User: A tryptophan in a loop stands out at the binding site of this target, a DUF6303 family protein or one domain of it.

The target sequence is: MTTYRVVLAQGPRGNWRLFVALPGRVADWPTEEFAGTAIPSVSARAAALGRLGYRLAAGAFWGWDEDSDTAGGVILLAGAEVQPA

The starting nanobody is: QVQLVESGGGSVQAGGSLRLSCAASGNTYLLLKMGWFRQGPGKEREGVASIRIYDGGTYYTDSVKGRFTISQDNAKNTIYLQMNSLKPEDTAMYFCAGRSLSDIGQGSIEFFGYWGRGTQVTVSS

Predicted starting complex, target first:
């Protein structure tokens, strides 16, 4: 069964978004934006994935990582495996 | 897999400019981030600049801020490093590197999983 990567990424203003990386243009990737700056709950992420037509793959879990922002601060990222719902 | 190929290295006098390019091929949609590292004679490899592919966010090491500019052309799957006001201490082998979306949260020993072969930059005084 084919799986894809979902990423939950912190934006430069602390806002969160979720996208599914697919072959093709980044601009065409399925994406959901979250209100506020709180880390979206696992259930909020699952609901967003469902609206995009995806679900977590069996046995998948969210793994966390970090990156640098333009000011040299920390940007948080999380990733998981998904499949079409 | 992703392959990275650098170009644009060479020799210049101090104060000069060079532009490096790194073309990505293969499954390029897997790239979260691309960047440049350099290794000078007798020195450890160090990060120079990076750009997040999906949002264009950039980072620069302090010694190159204001002199170097990283940019991307997503239609060509290519990043560039414009290096201005070059100094002899910028002399190094410059490597293109890529961080994979597949590696997020997987506990990788290396933060960047894809590497080019490098291009030499030599700045004479």
């Amino acid at each position: 069964m084919t799986t894809y990567r979902v990423v939950l990424a912190q934006g430069p203003r602390g806002n969160w978004r979720l996208f599914v990386a697919l072959p093709g243009r980044v601009a065409d990737w399925p994406t959901e934006e979250f209100a506020g700056t709180a880390i979206p709950s696992v259930s909020a992420r699952a609901a967003a994935l469902g609206r995009l037509g995806y679900r977590l793959a069996a046995g998948a879990f969210w793994g966390w990582d970090e990156d640098s922002d333009t000011a040299g601060g920390v940007i948080l990222l999380a990733g998981a495996e998904v499949q079409p719902a | 897999q992703v392959q990275l190929v650098e170009s644009g290295g060479g020799s210049v006098q101090a104060g000069g400019s060079l532009r490096l390019s790194c073309a990505a091929s293969g499954n390029t949609y897997l790239l979260l981030k691309m960047g440049w590292f350099r290794q000078g004679p007798g020195k450890e490899r160090e990060g120079v600049a990076s750009i997040r592919i999906y949002d264009g966010g950039t980072y620069y090491t302090d010694s190159v801020k204001g002199r170097f500019t990283i940019s991307q052309d997503n239609a060509k799957n290519t990043i560039y490093l414009q290096m201005n006001s070059l100094k002899p201490e910028d002399t190094a082998m410059y490597f293109c590197a890529g961080r994979s979306l597949s590696d997020i949260g997987q506990g990788s020993i290396e933060f960047f999983g894809y590497w080019g072969r490098g291009t030499q930059v030599t700045v004479s005084s």

How do they meet?

Model: All structures and outcomes here are computed, not measured. That tryptophan is the target's W29, and the site also includes strands carrying nonpolar residues, arginines and an acidic run. The nanobody reaches it with all three CDR loops. Numbering is sequential along each chain, not an antibody scheme, and residues are the binder's unless I assign them to the target.

User: Would you expect G to S at position 57 and F to E at position 111 to destabilise the complex?

Model: No, it is predicted to be stabilised, and this becomes the working design. Position 57 in CDR2 only grazes target T70 either way. In CDR3, F111 has no lasting contact, while E111 sits near the likewise negative target D67. These contacts don't explain the gain.

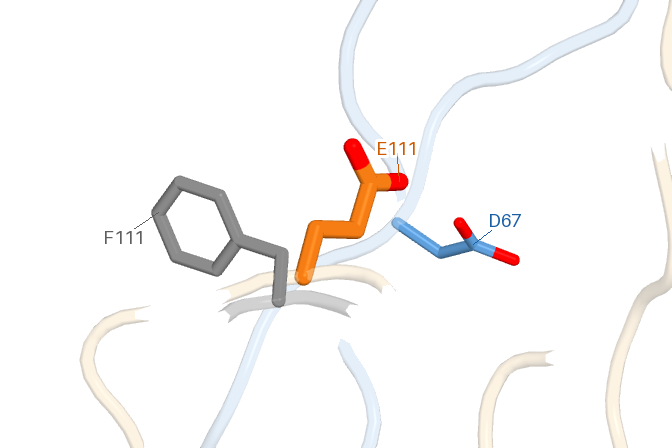
F to E at position 111, with the old side chain gray, the new one orange and target D67 blue. Throughout, dashed lines are the polar contacts of just the one model drawn; the text follows the consensus of the predictions, so the two can differ.

User: Is the interaction reinforced by Y to L at position 29, R to D at position 52 and I to K at position 53?

Model: No, it is predicted to be severely undermined, with no reliable pose. In the working design, Y29 in CDR1 rests on target L22 and P23, I53 brushes target V26, and R52 forms a salt bridge with target D67 and a hydrogen bond to the target's S68 backbone. D52 could turn attraction into repulsion, though the trial doesn't isolate it.

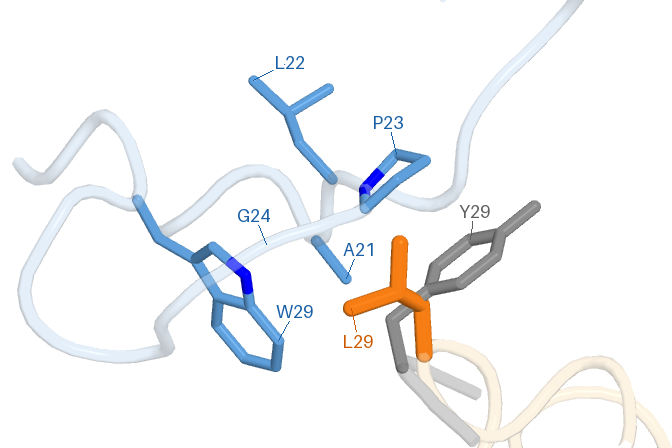
Y to L at position 29, laid onto the earlier pose, with target L22, P23 and W29.

User: Does a variant with R to F at position 52, L to W at position 101 and D to A at position 103 outperform the working design?

Model: No, its predicted binding falls far short. F52 lies against target D67 and I75 but cannot form arginine's salt bridge. W101 touches target V7, A21 and W29, yet loses the backbone hydrogen bond to target R5. Position 103 still skims target D65, whose salt bridge with R99 disappears. Added packing seems a poor trade for these polar links.

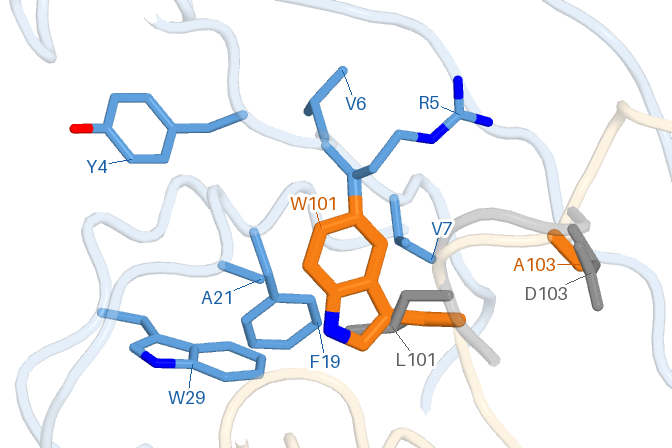
L to W at position 101 and D to A at position 103, with target R5, V7, A21 and W29.

User: In which direction do Y to G at position 54 and Y to S at position 59 push binding?

Model: Downward, in the prediction. Y54 in CDR2 covers target A9, R17 and F19, and Y59 lightly touches target D69 and T70. Neither replacement holds a contact, so losing the Y54 ring is a plausible cause.

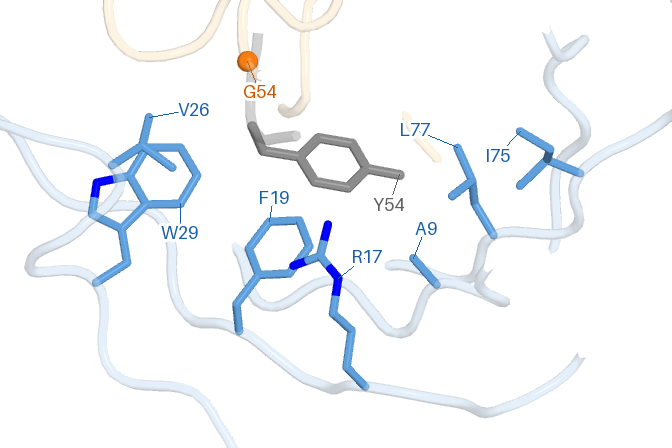
Y to G at position 54, with target A9, R17 and F19.

User: Give me a call on I to A at position 104 and Q to P at position 106: keep, cut or indifferent?

Model: Cut; predicted binding worsens. I104 nestles against target L77 and A78 and bonds through its backbone to target R5, while alanine does neither. Position 106 swaps faint contact with target R5 and F61 for target W64. The binder shifts, and L101 and G105 lose their backbone hydrogen bonds, suggesting CDR3 is unseated.

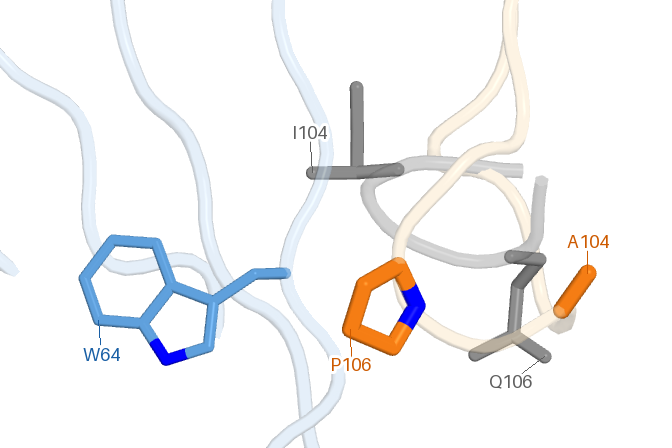
I to A at position 104 and Q to P at position 106, with target W64 and the old binder laid onto the new pose.

User: Do Y to F at position 29, R to K at position 52 and G to E at position 105 make the binder stickier?

Model: No, less sticky as modelled, and the pose moves. F29 keeps its contacts and adds target A21, but K52 meets target I75 instead of pairing with target D67. E105 gains a salt bridge to target R5, yet replaces glycine's backbone bond to target D65 with a nearby like charge. Weaker pairing along the acidic run may be responsible.

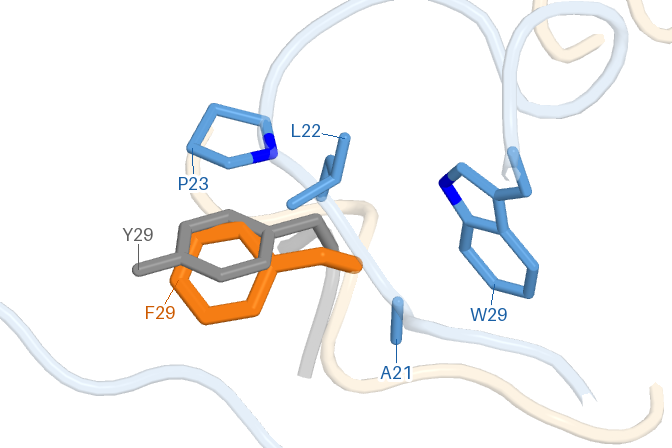
Y to F at position 29, with target A21, L22 and P23.

User: Would L to F at position 32, D to N at position 103 and Q to R at position 106 destabilise the complex?

Model: Yes, that is the prediction. F32 presses on target F19, D67 and L77, where leucine makes little contact, and position 103 stays marginal. R106 pairs with target E81 but crowds the positive target R5, which loses its bond to the L101 backbone. That disturbance may outweigh the new contacts.

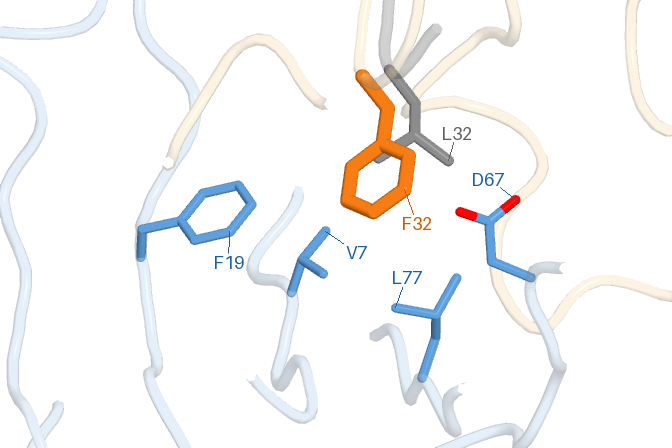
L to F at position 32, with target F19, D67 and L77.

User: Is the interaction likely to be reinforced by S to R at position 57 and S to G at position 102?

Model: No, it is expected to be undermined. Both positions remain peripheral, 57 moving from target T70 to P12 and 102 staying by target R5. The cost may be indirect, since R52 loses its salt bridge to target D67 and L101 its backbone bond to target R5.

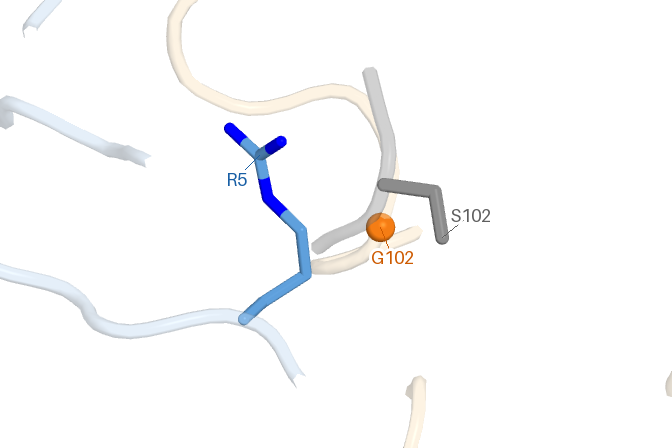
S to G at position 102, with target R5.

User: Is it fair to say that I to Q at position 53 with R to P at position 99 outperforms the working design?

Model: No, it is predicted to underperform badly. Position 53 trades a light touch on target V26 for a backbone bond to target R17. P99, however, gives up arginine's salt bridges with target D65 and D67 and its bond to the target's E66 backbone, and the binder repositions. Removing that charged anchor probably matters most.

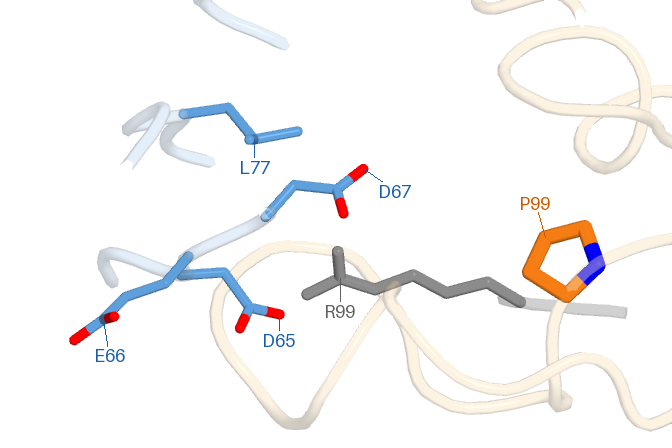
R to P at position 99, with target D65, E66 and D67.

User: Which way do S to D at position 100 and F to Y at position 112 push binding?

Model: Upward, as computed, and both join the working design. Neither CDR3 position holds a target contact before or after. Elsewhere, Y54 gains a backbone bond to target R17 and L101 settles against target R5 and A21, while other links lapse, including R99 with target D65. The contacts offer no clear explanation.

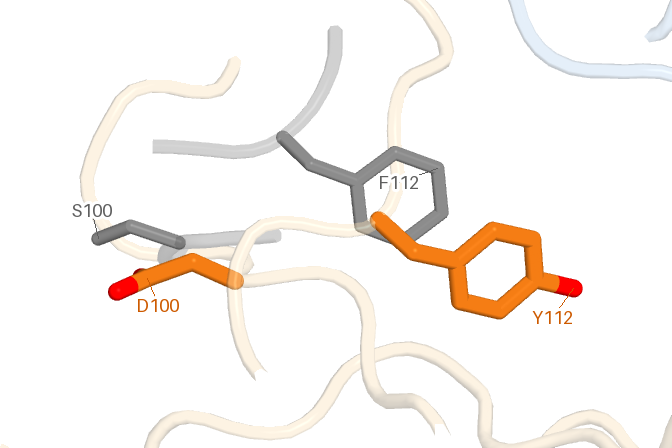
S to D at position 100 and F to Y at position 112, with no target residue close enough to draw.

User: Keep, cut or indifferent: S to R at position 57, T to A at position 58 and G to D at position 105?

Model: Cut; predicted binding worsens sharply. R57 leans more firmly on target P12, and A58 loses a faint touch on target T70. D105 meets target G63 but forfeits the backbone bond to target D65. As with glutamate earlier, a side chain here seems to disrupt glycine's close approach.

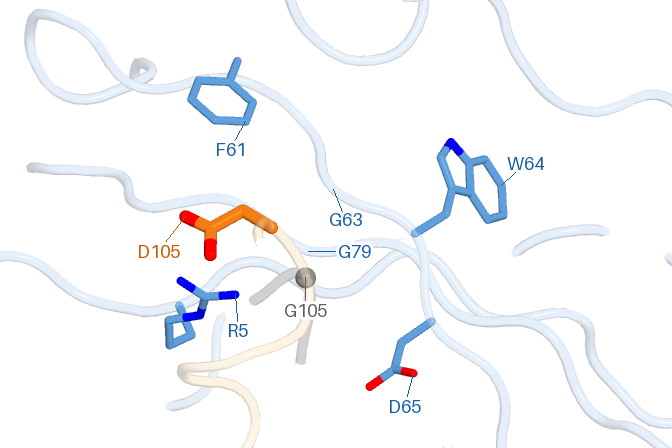
G to D at position 105, with target R5, G63 and D65.

User: Do I to L at position 53 and S to Y at position 102 make the binder stickier?

Model: No, it is predicted to be about equally sticky, so the working design stands. L53 loosens contact with target V26. Y102 lies against target R5 and E81, replacing serine's backbone bond to that arginine. K33, S50 and R52 gain links to target D69, while R99 loses target D67. The gains and losses may cancel.

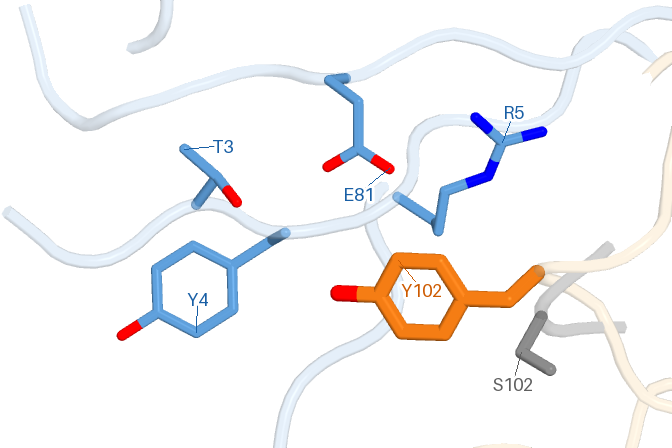
S to Y at position 102, with target R5 and E81.

User: Would you expect L to A at position 32, S to Y at position 102 and I to P at position 109 to destabilise the complex?

Model: No, it is predicted to be stabilised, and all three enter the working design. Y102 again meets target R5 and E81, and the links to target D69 reappear, but these came without a gain in the previous trial. A32 sheds leucine's slight contacts, and position 109 has no steady contact either way. Less bulk or a stiffer CDR3 might help, though the contacts don't settle it.

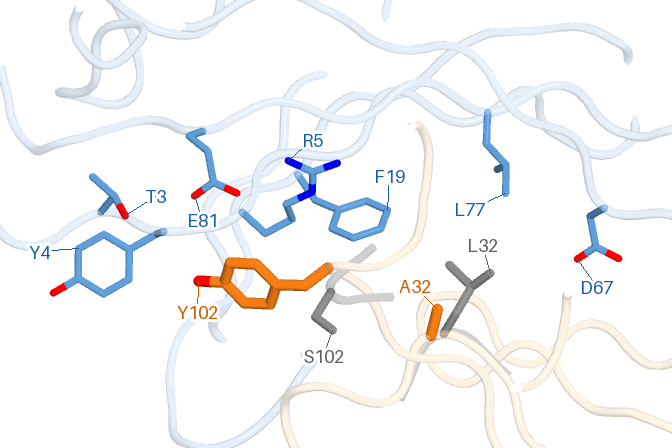
S to Y at position 102 and L to A at position 32, with target R5, F19, L77 and E81.

User: Is the interaction reinforced by Y to W at position 29, R to W at position 99 and G to D at position 105?

Model: No, it is computed to be greatly undermined, and its placement is uncertain. Y29 normally covers target A21, L22 and P23, while R99 and G105 both hold target D65. Removing a positive charge and adding a negative one there is plausibly costly.

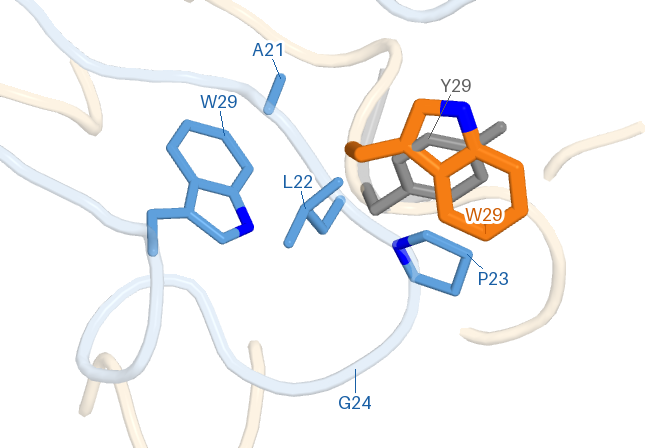
Y to W at position 29, with target A21, L22 and P23.

User: Does D to T at position 55 with Y to K at position 112 outperform the working design?

Model: No, predicted binding is far poorer, with no dependable pose. Beforehand, D55 just reaches target R17 and Y112 hydrogen-bonds to target D69. Losing that bond, or the ring's support for CDR3, might matter, but such modest contacts hardly explain so large a drop.

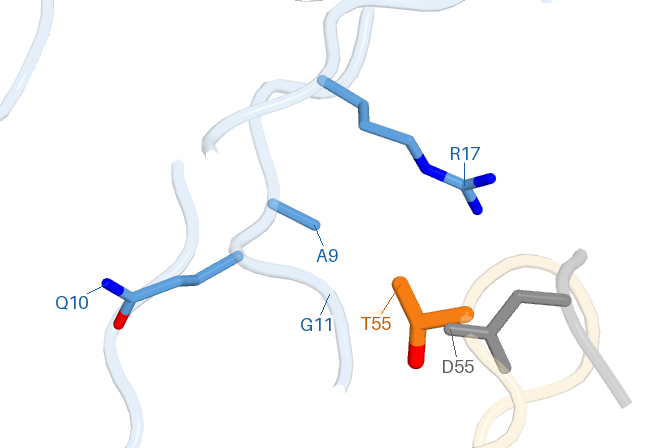
D to T at position 55, with target A9, Q10, G11 and R17.

User: In which direction do S to L at position 50 and G to Q at position 105 push binding?

Model: Steeply downward in the prediction, leaving the pose unresolved. In the working design, S50 hydrogen-bonds to target D69, and the G105 backbone to target D65. Leucine lacks serine's hydroxyl, and both replacements may be too bulky.

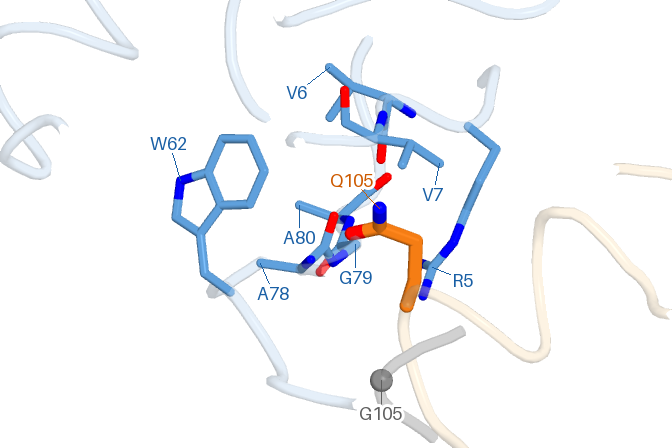
G to Q at position 105, laid onto the earlier pose, with target R5, V7, A78 and G79.

User: What is your call on Y to R at position 29 and R to G at position 99: keep, cut or indifferent?

Model: Cut; modelled binding is much worse, and no trustworthy pose emerges. The edits remove the ring lying on target A21, L22 and P23 and the arginine holding target D65 and E66. Either loss could be responsible.

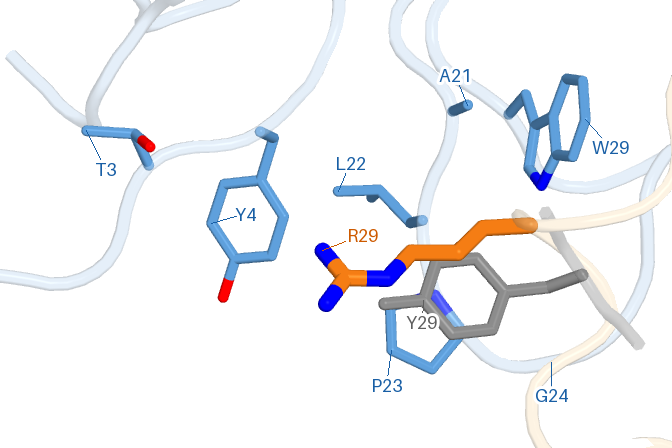
Y to R at position 29, with target A21, L22 and P23.

User: Do I to L at position 104 and G to K at position 105 make the binder stickier?

Model: No, it is predicted to be far less sticky and cannot be placed with confidence. I104 fits against target V7, L77 and A78, beside the G105 bond to target D65. Lysine's charge should suit that aspartate, so the trouble may be size or backbone shape, although leucine could contribute.

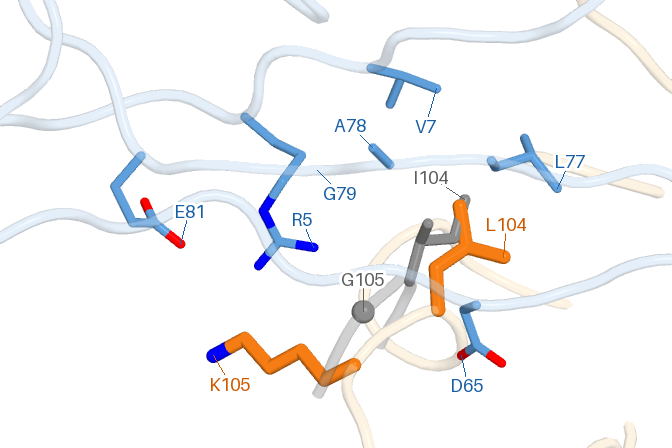
I to L at position 104 and G to K at position 105, with target V7, D65, L77 and A78.

User: Which design is best overall?

Model: The working design from trial 13, predicted to bind far better than the start. It carries A32, S57, D100, Y102, P109, E111 and Y112.

Its sequence is: QVQLVESGGGSVQAGGSLRLSCAASGNTYLLAKMGWFRQGPGKEREGVASIRIYDGSTYYTDSVKGRFTISQDNAKNTIYLQMNSLKPEDTAMYFCAGRDLYDIGQGSPEEYGYWGRGTQVTVSS

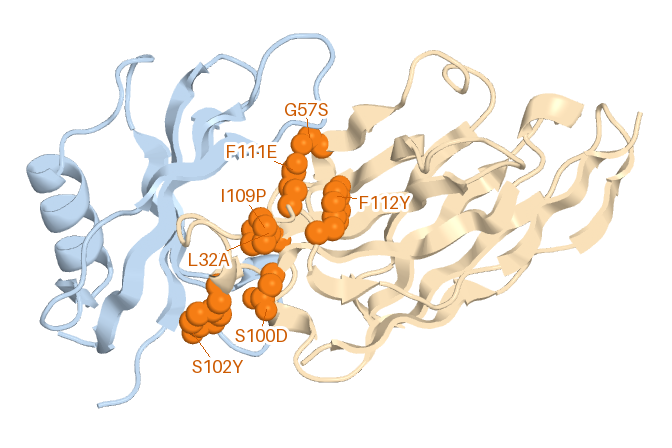
The whole final complex, with the target pale blue, the binder pale orange and side chains that differ from the start as orange spheres.

User: What does this target want from a binder?

Model: Every trial combines edits, so individual roles are inferred. The predictions favor positive side chains facing target D65, D67 and D69, namely K33, R52 and R99, with hydroxyls at 50 and 112 also reaching target D69. They favor tyrosine at 29 on the target's A21 to P23 loop, tyrosine at 54 on target A9 and F19, leucine at 101 against target W29, and isoleucine at 104 against target V7, L77 and A78. CDR3 should lie close enough for backbone bonds to target R5 and D65, with glycine at 105.

They disfavor replacing either arginine, stripping the large side chains from 54 or 104, and adding a side chain at 105, where acidic, neutral and basic replacements all appear only in designs with weaker predicted binding.